Q: The target is a DUF3558 family protein from Amycolatopsis, possibly a single domain of it, and the binder is a 66-residue minibinder.

Target: MTTIKKSFGILTLLSAVAALGGCSKSVDGATESSTPTSPSAPSSSASSAEGSLTGLNQCDLLDQALAGQGFPPAKPTVADSKRTCGSQKLPPSGSSAPSVVVALSLQSGQRYTDNVNHPETARTGHIKKRASIEQPAPLGISGGCQINMAVGENSRVLVVVTSGSDTDGACKMAANVAAAVEPKLPA

Starting binder: QYEEVYNFVQKNLNKDISIEQLIKEGLSKLKDEIGEKEIEKFIEQIKGKDKKEALYQLQMFLIILQ

Computed backbone of the complex, before any changes:
């Protein structure tokens, strides 16, 4: 059991060794040096890094995304009140349906990949063309869903939905809200 | 840790204790991670709500804090 495949497996992972040498995609004649991937420099830490979200208002964005769906005007949440607004829609009178709560957070200085609660169940993907991560049942509590959308290299927008114990419904709603918000976000 | 707070409150929901007191006790286990002022504001927010609605509010509060 000792020396076997374990060591071997590690060695096979070193197949990237040859990659050092001019491998590189090779495609990029003139632009090789991981070129385009680094244009973030300008927005990097520049004092205007938060400028990617500058001028955006989380309550206004959430109200626009929820328009016509029976949600009251969004207001700052008690938790993280400077960055997050939320709204709660009560079920129709006499219904046994749960309340639906939606929150929207504008988070400068955090990447959309930061603090993923349960990476083993998180799903990477896109909202339209924007890189995103969807976390069903954040904290392991059913009925919630969180979507993190990338904004530049160092900012993100979060959509959180809770809908009773209905995790799939919460994720559906979170995706719809994220899709409505996405066009209003800078690249 | 946050899930444990939610489960604590949910498990004790039918006991003879106000939902405000129950949530306050649960959140006190996290006071090193969330400020007591945030806890107090949250308790004020849920004051007078029925137990089910307060629990849903707690769920969202905990998700945002993580």

How does the starting design sit?

A: Mainly on its fourth helix. The binder's M60, I63 and I64 lie against target strands and neighboring loops, while its E53 and Q57 hydrogen-bond to the target's Q88. Its first helix reaches the target loop around L139 and I141, and its third touches the target's V78. All structures and binding effects described here come from computational prediction, with no laboratory measurement behind them.

Q: The binder's M60 rests on the target's V101, A103, V160, V161 and T162. Would it bind better or worse after M60->A?

A: Worse, by prediction. Of those partners, alanine reaches only V101. Methionine probably fills a largely nonpolar patch that a methyl group leaves uncovered, and small gains elsewhere do not compensate.

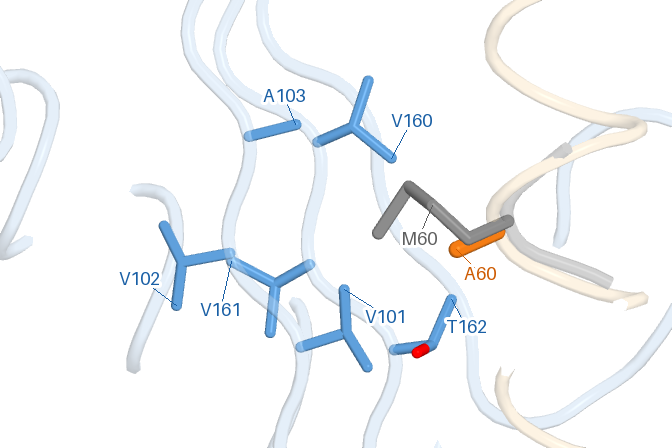
M60->A beside the target's V101, A103, V160 and T162, with the old side chain gray, the new one orange and target residues blue. Throughout, dashed lines are the polar contacts of just the one model drawn; only those that persist from model to model count as bonds in the text.

Q: The binder's E38, in the third helix, only grazes the target's V78, A79 and D80. Is E38->I beneficial, detrimental or neutral?

A: Strongly detrimental in the prediction. The mutant cannot be placed reliably on the target, and such faint original contacts do not explain why.

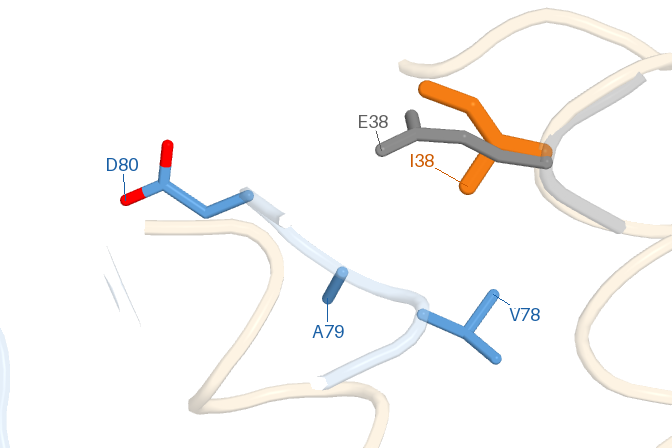
E38->I, laid onto the earlier design's pose, near the target's V78, A79 and D80.

Q: The binder's E53 bonds to the target's Q88, its M60 covers the strands, and its I63 meets the target's P138, L139 and V160. Does E53->I + M60->Y + I63->F improve or worsen binding?

A: It is predicted to worsen it greatly, leaving no dependable binding arrangement. Two rings may crowd the center, and isoleucine lacks a hydrogen-bonding side chain, but no single replacement can be blamed.

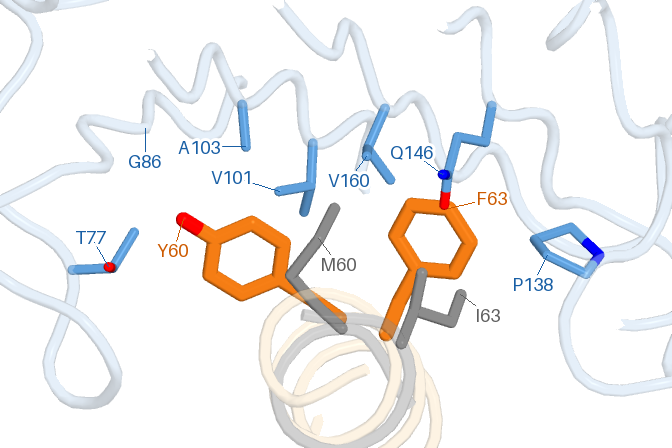
M60->Y + I63->F among the target's V101, A103, P138 and V160.

Q: The binder's I64 sits against the target's T77, A79 and T84. How does I64->Y alter the interaction?

A: The modelled interaction is greatly diminished, and the binder's placement becomes uncertain. Tyrosine may be too long for the space among these small residues.

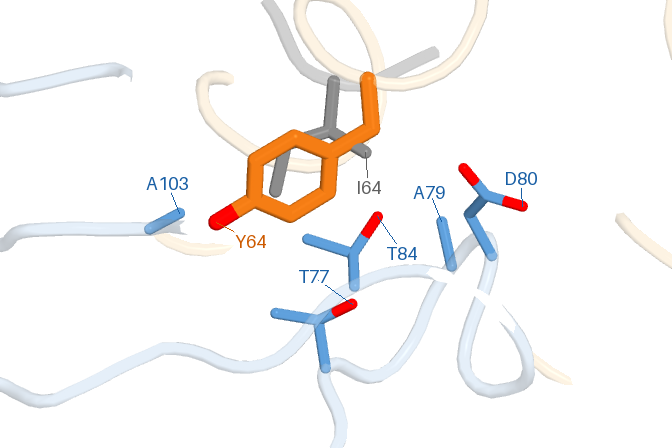
I64->Y beside the target's T77, A79 and T84.

Q: The binder's L62 just brushes the target's L139. What would you expect L62->I to do to binding strength?

A: Probably nothing, so the starting design remains the best design so far. Isoleucine makes fuller contact with L139, and the binder's K41 and F61 meet the target's V78 as its Q45 lets go. This edge position seems to accept either isomer.

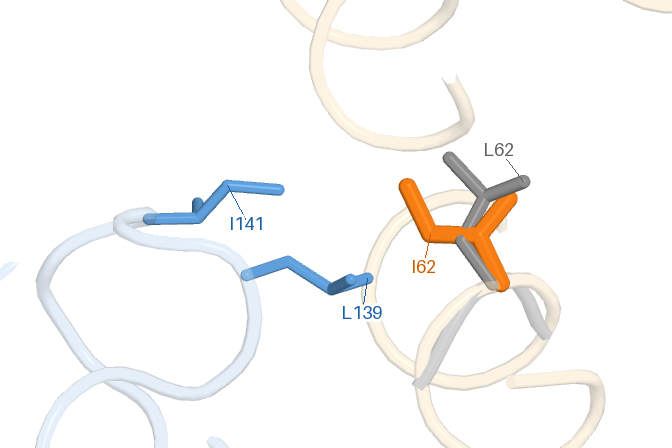
L62->I near the target's L139 and I141.

Q: The binder's Q45, in the third helix, leans on the target's V78. Better or worse after Q45->F?

A: Better, according to the prediction, and this becomes the best design so far. Phenylalanine keeps the V78 contact and the binder's F42 joins it, plausibly giving the valine a more hydrophobic cover than glutamine can. The backbone of the binder's E53 also gains a hydrogen bond to the target's Q88.

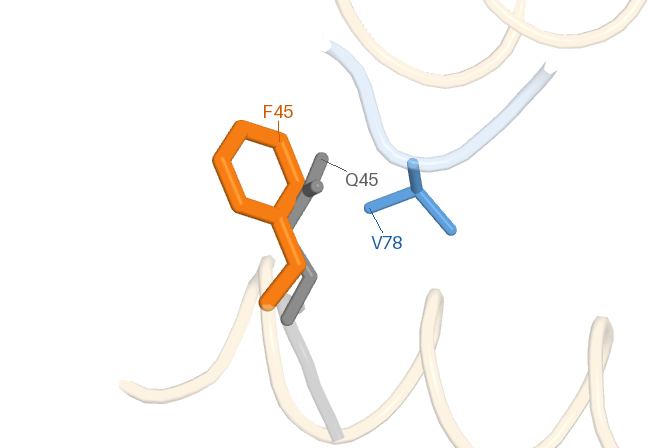
Q45->F against the target's V78.

Q: With F45 carried forward, the binder's L65 touches the target's A79. Which label fits L65->F: beneficial, detrimental or neutral?

A: Detrimental, by a large predicted margin. The ring still touches A79, but the binder loses its F42 contact with the target's V78 and its backbone hydrogen bonds to the target's Q88 and T162. A rigid, bulky group here may nudge the helix out of place.

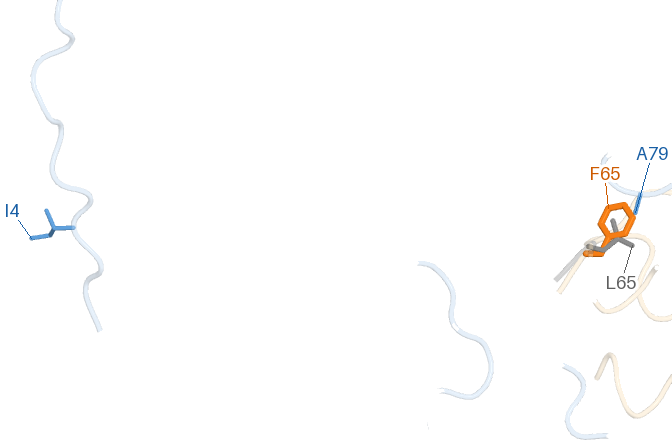
L65->F beside the target's A79.

Q: The binder's I63 nestles against the target's P138, L139 and V160. Does I63->L improve or worsen binding?

A: It worsens predicted binding sharply. Leucine touches the same residues, yet those backbone bonds to Q88 and T162 disappear, as does the contact between the binder's E53 and the target's L90. Isoleucine branches closer to the backbone, and that shape may seat the helix better.

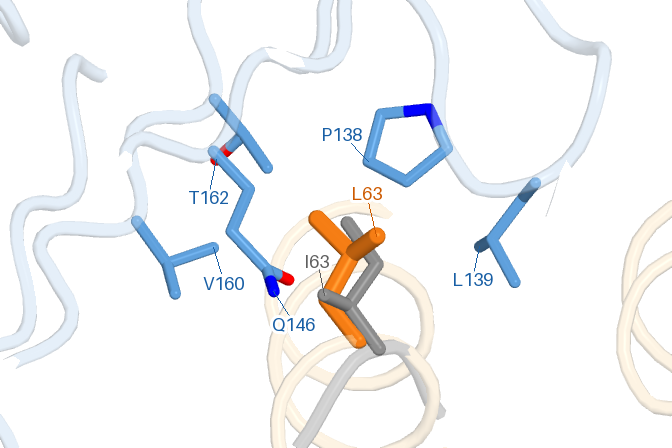
I63->L among the target's P138, L139 and V160.

Q: The binder's E53 lies against the target's Q88 and L90, with its backbone bonded to Q88. What does E53->F do to the interaction?

A: It is much diminished in the prediction. Phenylalanine touches Q88 but loses the hydrogen bond and L90, and the binder's Y56 loses its backbone bond to the target's T162. This fairly polar spot seems ill suited to a large hydrophobic ring.

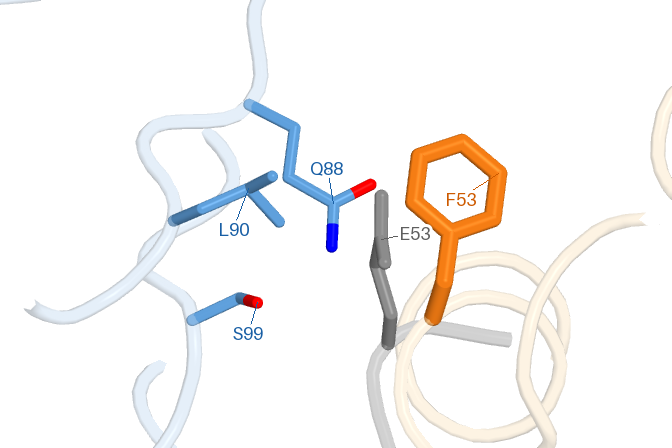
E53->F near the target's Q88, L90 and S99.

Q: Back at the binder's L65, on the target's A79, what do you expect from L65->K?

A: Probably no change in strength, and leucine stays. Lysine keeps the contact and hydrogen-bonds to the A79 backbone, while the binder's F42 and I64 lose the target's V78 and T77, respectively. A flexible chain apparently fits where the ring does not.

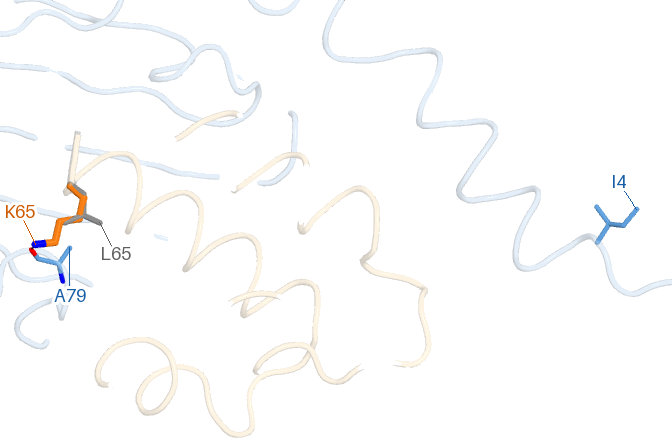
L65->K beside the target's A79.

Q: The binder's E53 still meets the target's Q88 and L90. Would binding be better or worse after E53->D?

A: Better, as modelled, making this the best design so far. Aspartate gives up L90 but keeps the backbone bond to Q88 and adds a hydrogen bond to the target's S99. The binder's K49 now bonds to Q88 too. The shorter side chain probably puts its carboxylate at a better distance for these polar neighbors.

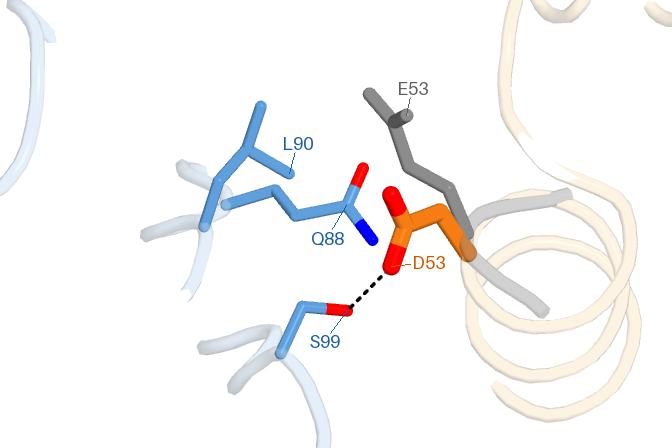
E53->D near the target's Q88, L90 and S99.

Q: The design now carries F45 and D53. Its Y6 touches the target's I141, and its Q57 bonds to the target's Q88 and touches V101. Its Q59 lies on the target's I141 and T162 and bonds to the S142 backbone. How would you label Y6->F + Q57->I + Q59->F?

A: Highly detrimental in the prediction, with no trustworthy placement of the binder. Polar groups disappear at all three positions, but their separate effects cannot be told apart.

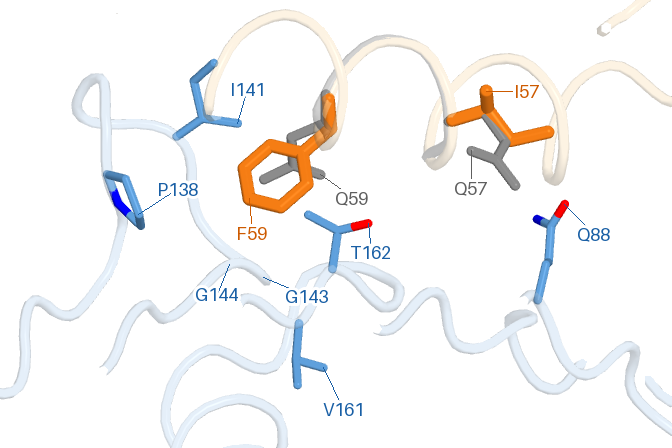
Q57->I + Q59->F, laid onto the earlier design's pose, near the target's Q88, I141 and T162.

Q: The binder's Y56 lies on the target's P98, S99 and G164, with a backbone bond to T162. Its E38 still skims the target's V78 loop, and its Q59 sits by the target's I141 and S142. Does E38->I + Y56->E + Q59->F improve or worsen binding?

A: It improves predicted binding, and all three carry forward in the best design so far. The binder's E56 hydrogen-bonds to the target's T162 and the backbone of S163 and G164. Its F59 trades the S142 bond for broad contact with the target's L139, I141, S142, G143 and T162, while its I38 hardly reaches V78. The gain belongs to the combination. E38->I and Q59->F each appear in an earlier mutant that fares badly, so context evidently matters.

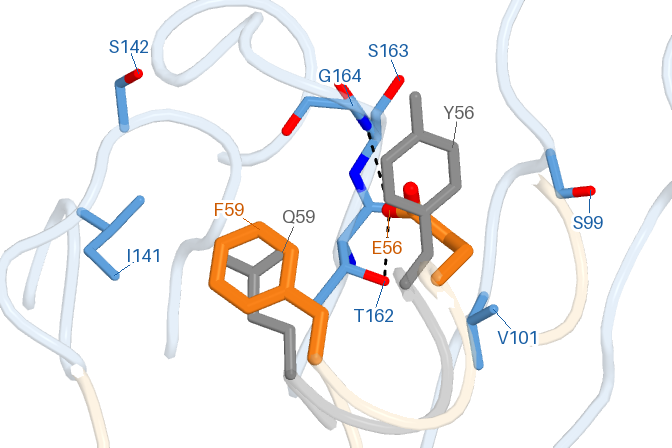
Y56->E + Q59->F beside the target's I141, S142, T162, S163 and G164.

Q: The binder's Q57 bonds to the target's Q88 and touches V101. How does Q57->L alter the interaction?

A: The predicted interaction is essentially unaltered, and glutamine stays. Leucine touches both residues, although Q88 loses its hydrogen bonds from this position and from the binder's K49. Nonpolar contact may offset the loss.

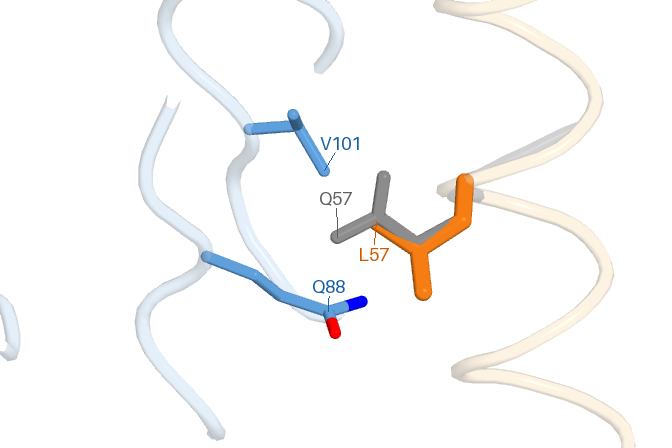
Q57->L beside the target's Q88 and V101.

Q: The binder's E56 bonds to the target's T162, S163 and G164. What would you expect the reversal E56->Y to do to binding?

A: Probably weaken it, so glutamate stays. Tyrosine returns to the target's P98, S99 and G164 without those bonds. This isolates position 56 as a contributor in this design, likely because a carboxylate can accept several hydrogen bonds from a threonine hydroxyl and exposed backbone amides.

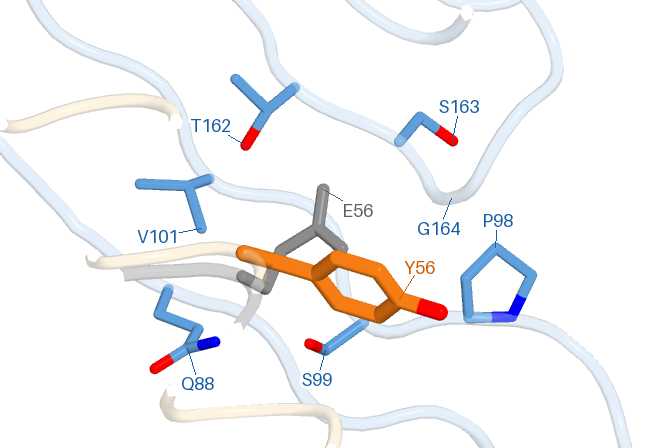
E56->Y near the target's P98, S99, T162, S163 and G164.

Q: The binder's E3, in the first helix, touches the target's I141. Better or worse after E3->F?

A: Neither; predicted binding is similar, and E3 stays. The ring also rests on I141, while the binder's Q66 regains a hydrogen bond to the target's N117. Extra hydrophobic surface seems to add little at this edge.

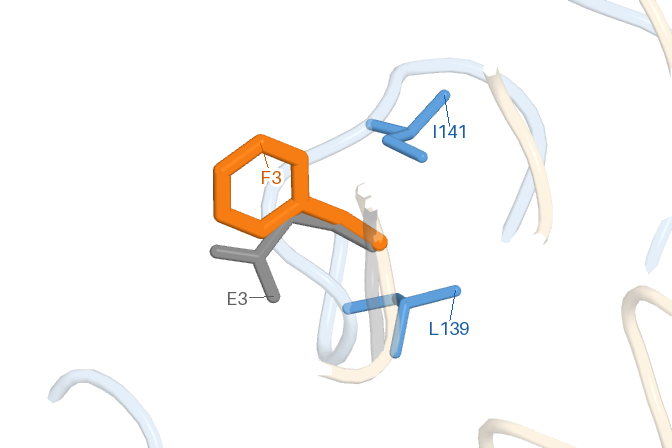
E3->F near the target's L139 and I141.

Q: Which design comes out best overall?

A: The one carrying E38->I + Q45->F + E53->D + Y56->E + Q59->F. It is predicted to bind far better than the start, with a confidently modelled interface.

Final binder: QYEEVYNFVQKNLNKDISIEQLIKEGLSKLKDEIGEKIIEKFIEFIKGKDKKDALEQLFMFLIILQ

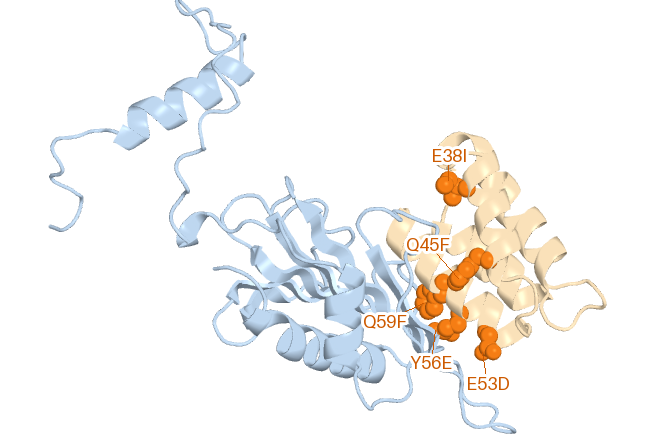
The final complex, with the target pale blue, the binder pale orange and side chains that differ from the start as orange spheres.

Q: What does this target want from a binder?

A: The predictions favor a helix with a closely fitted nonpolar center: methionine at binder position 60 over the target's V101 and V160, isoleucine at 63 by P138 and L139, and isoleucine at 64 by T77 and A79. Around it they favor phenylalanine at binder position 45 on the target's V78, aspartate at 53 by Q88 and S99, and glutamate at 56 for the T162 to G164 stretch. F59 and I38 belong to the best design, but neither has a benefit shown on its own.

Binder positions 3, 57 and 62 tolerate the replacements tried, and 65 accepts leucine or lysine. The predictions argue against shrinking M60, swapping I63 even for leucine, restoring tyrosine at 56, or putting aromatic rings at 53, 64 or 65.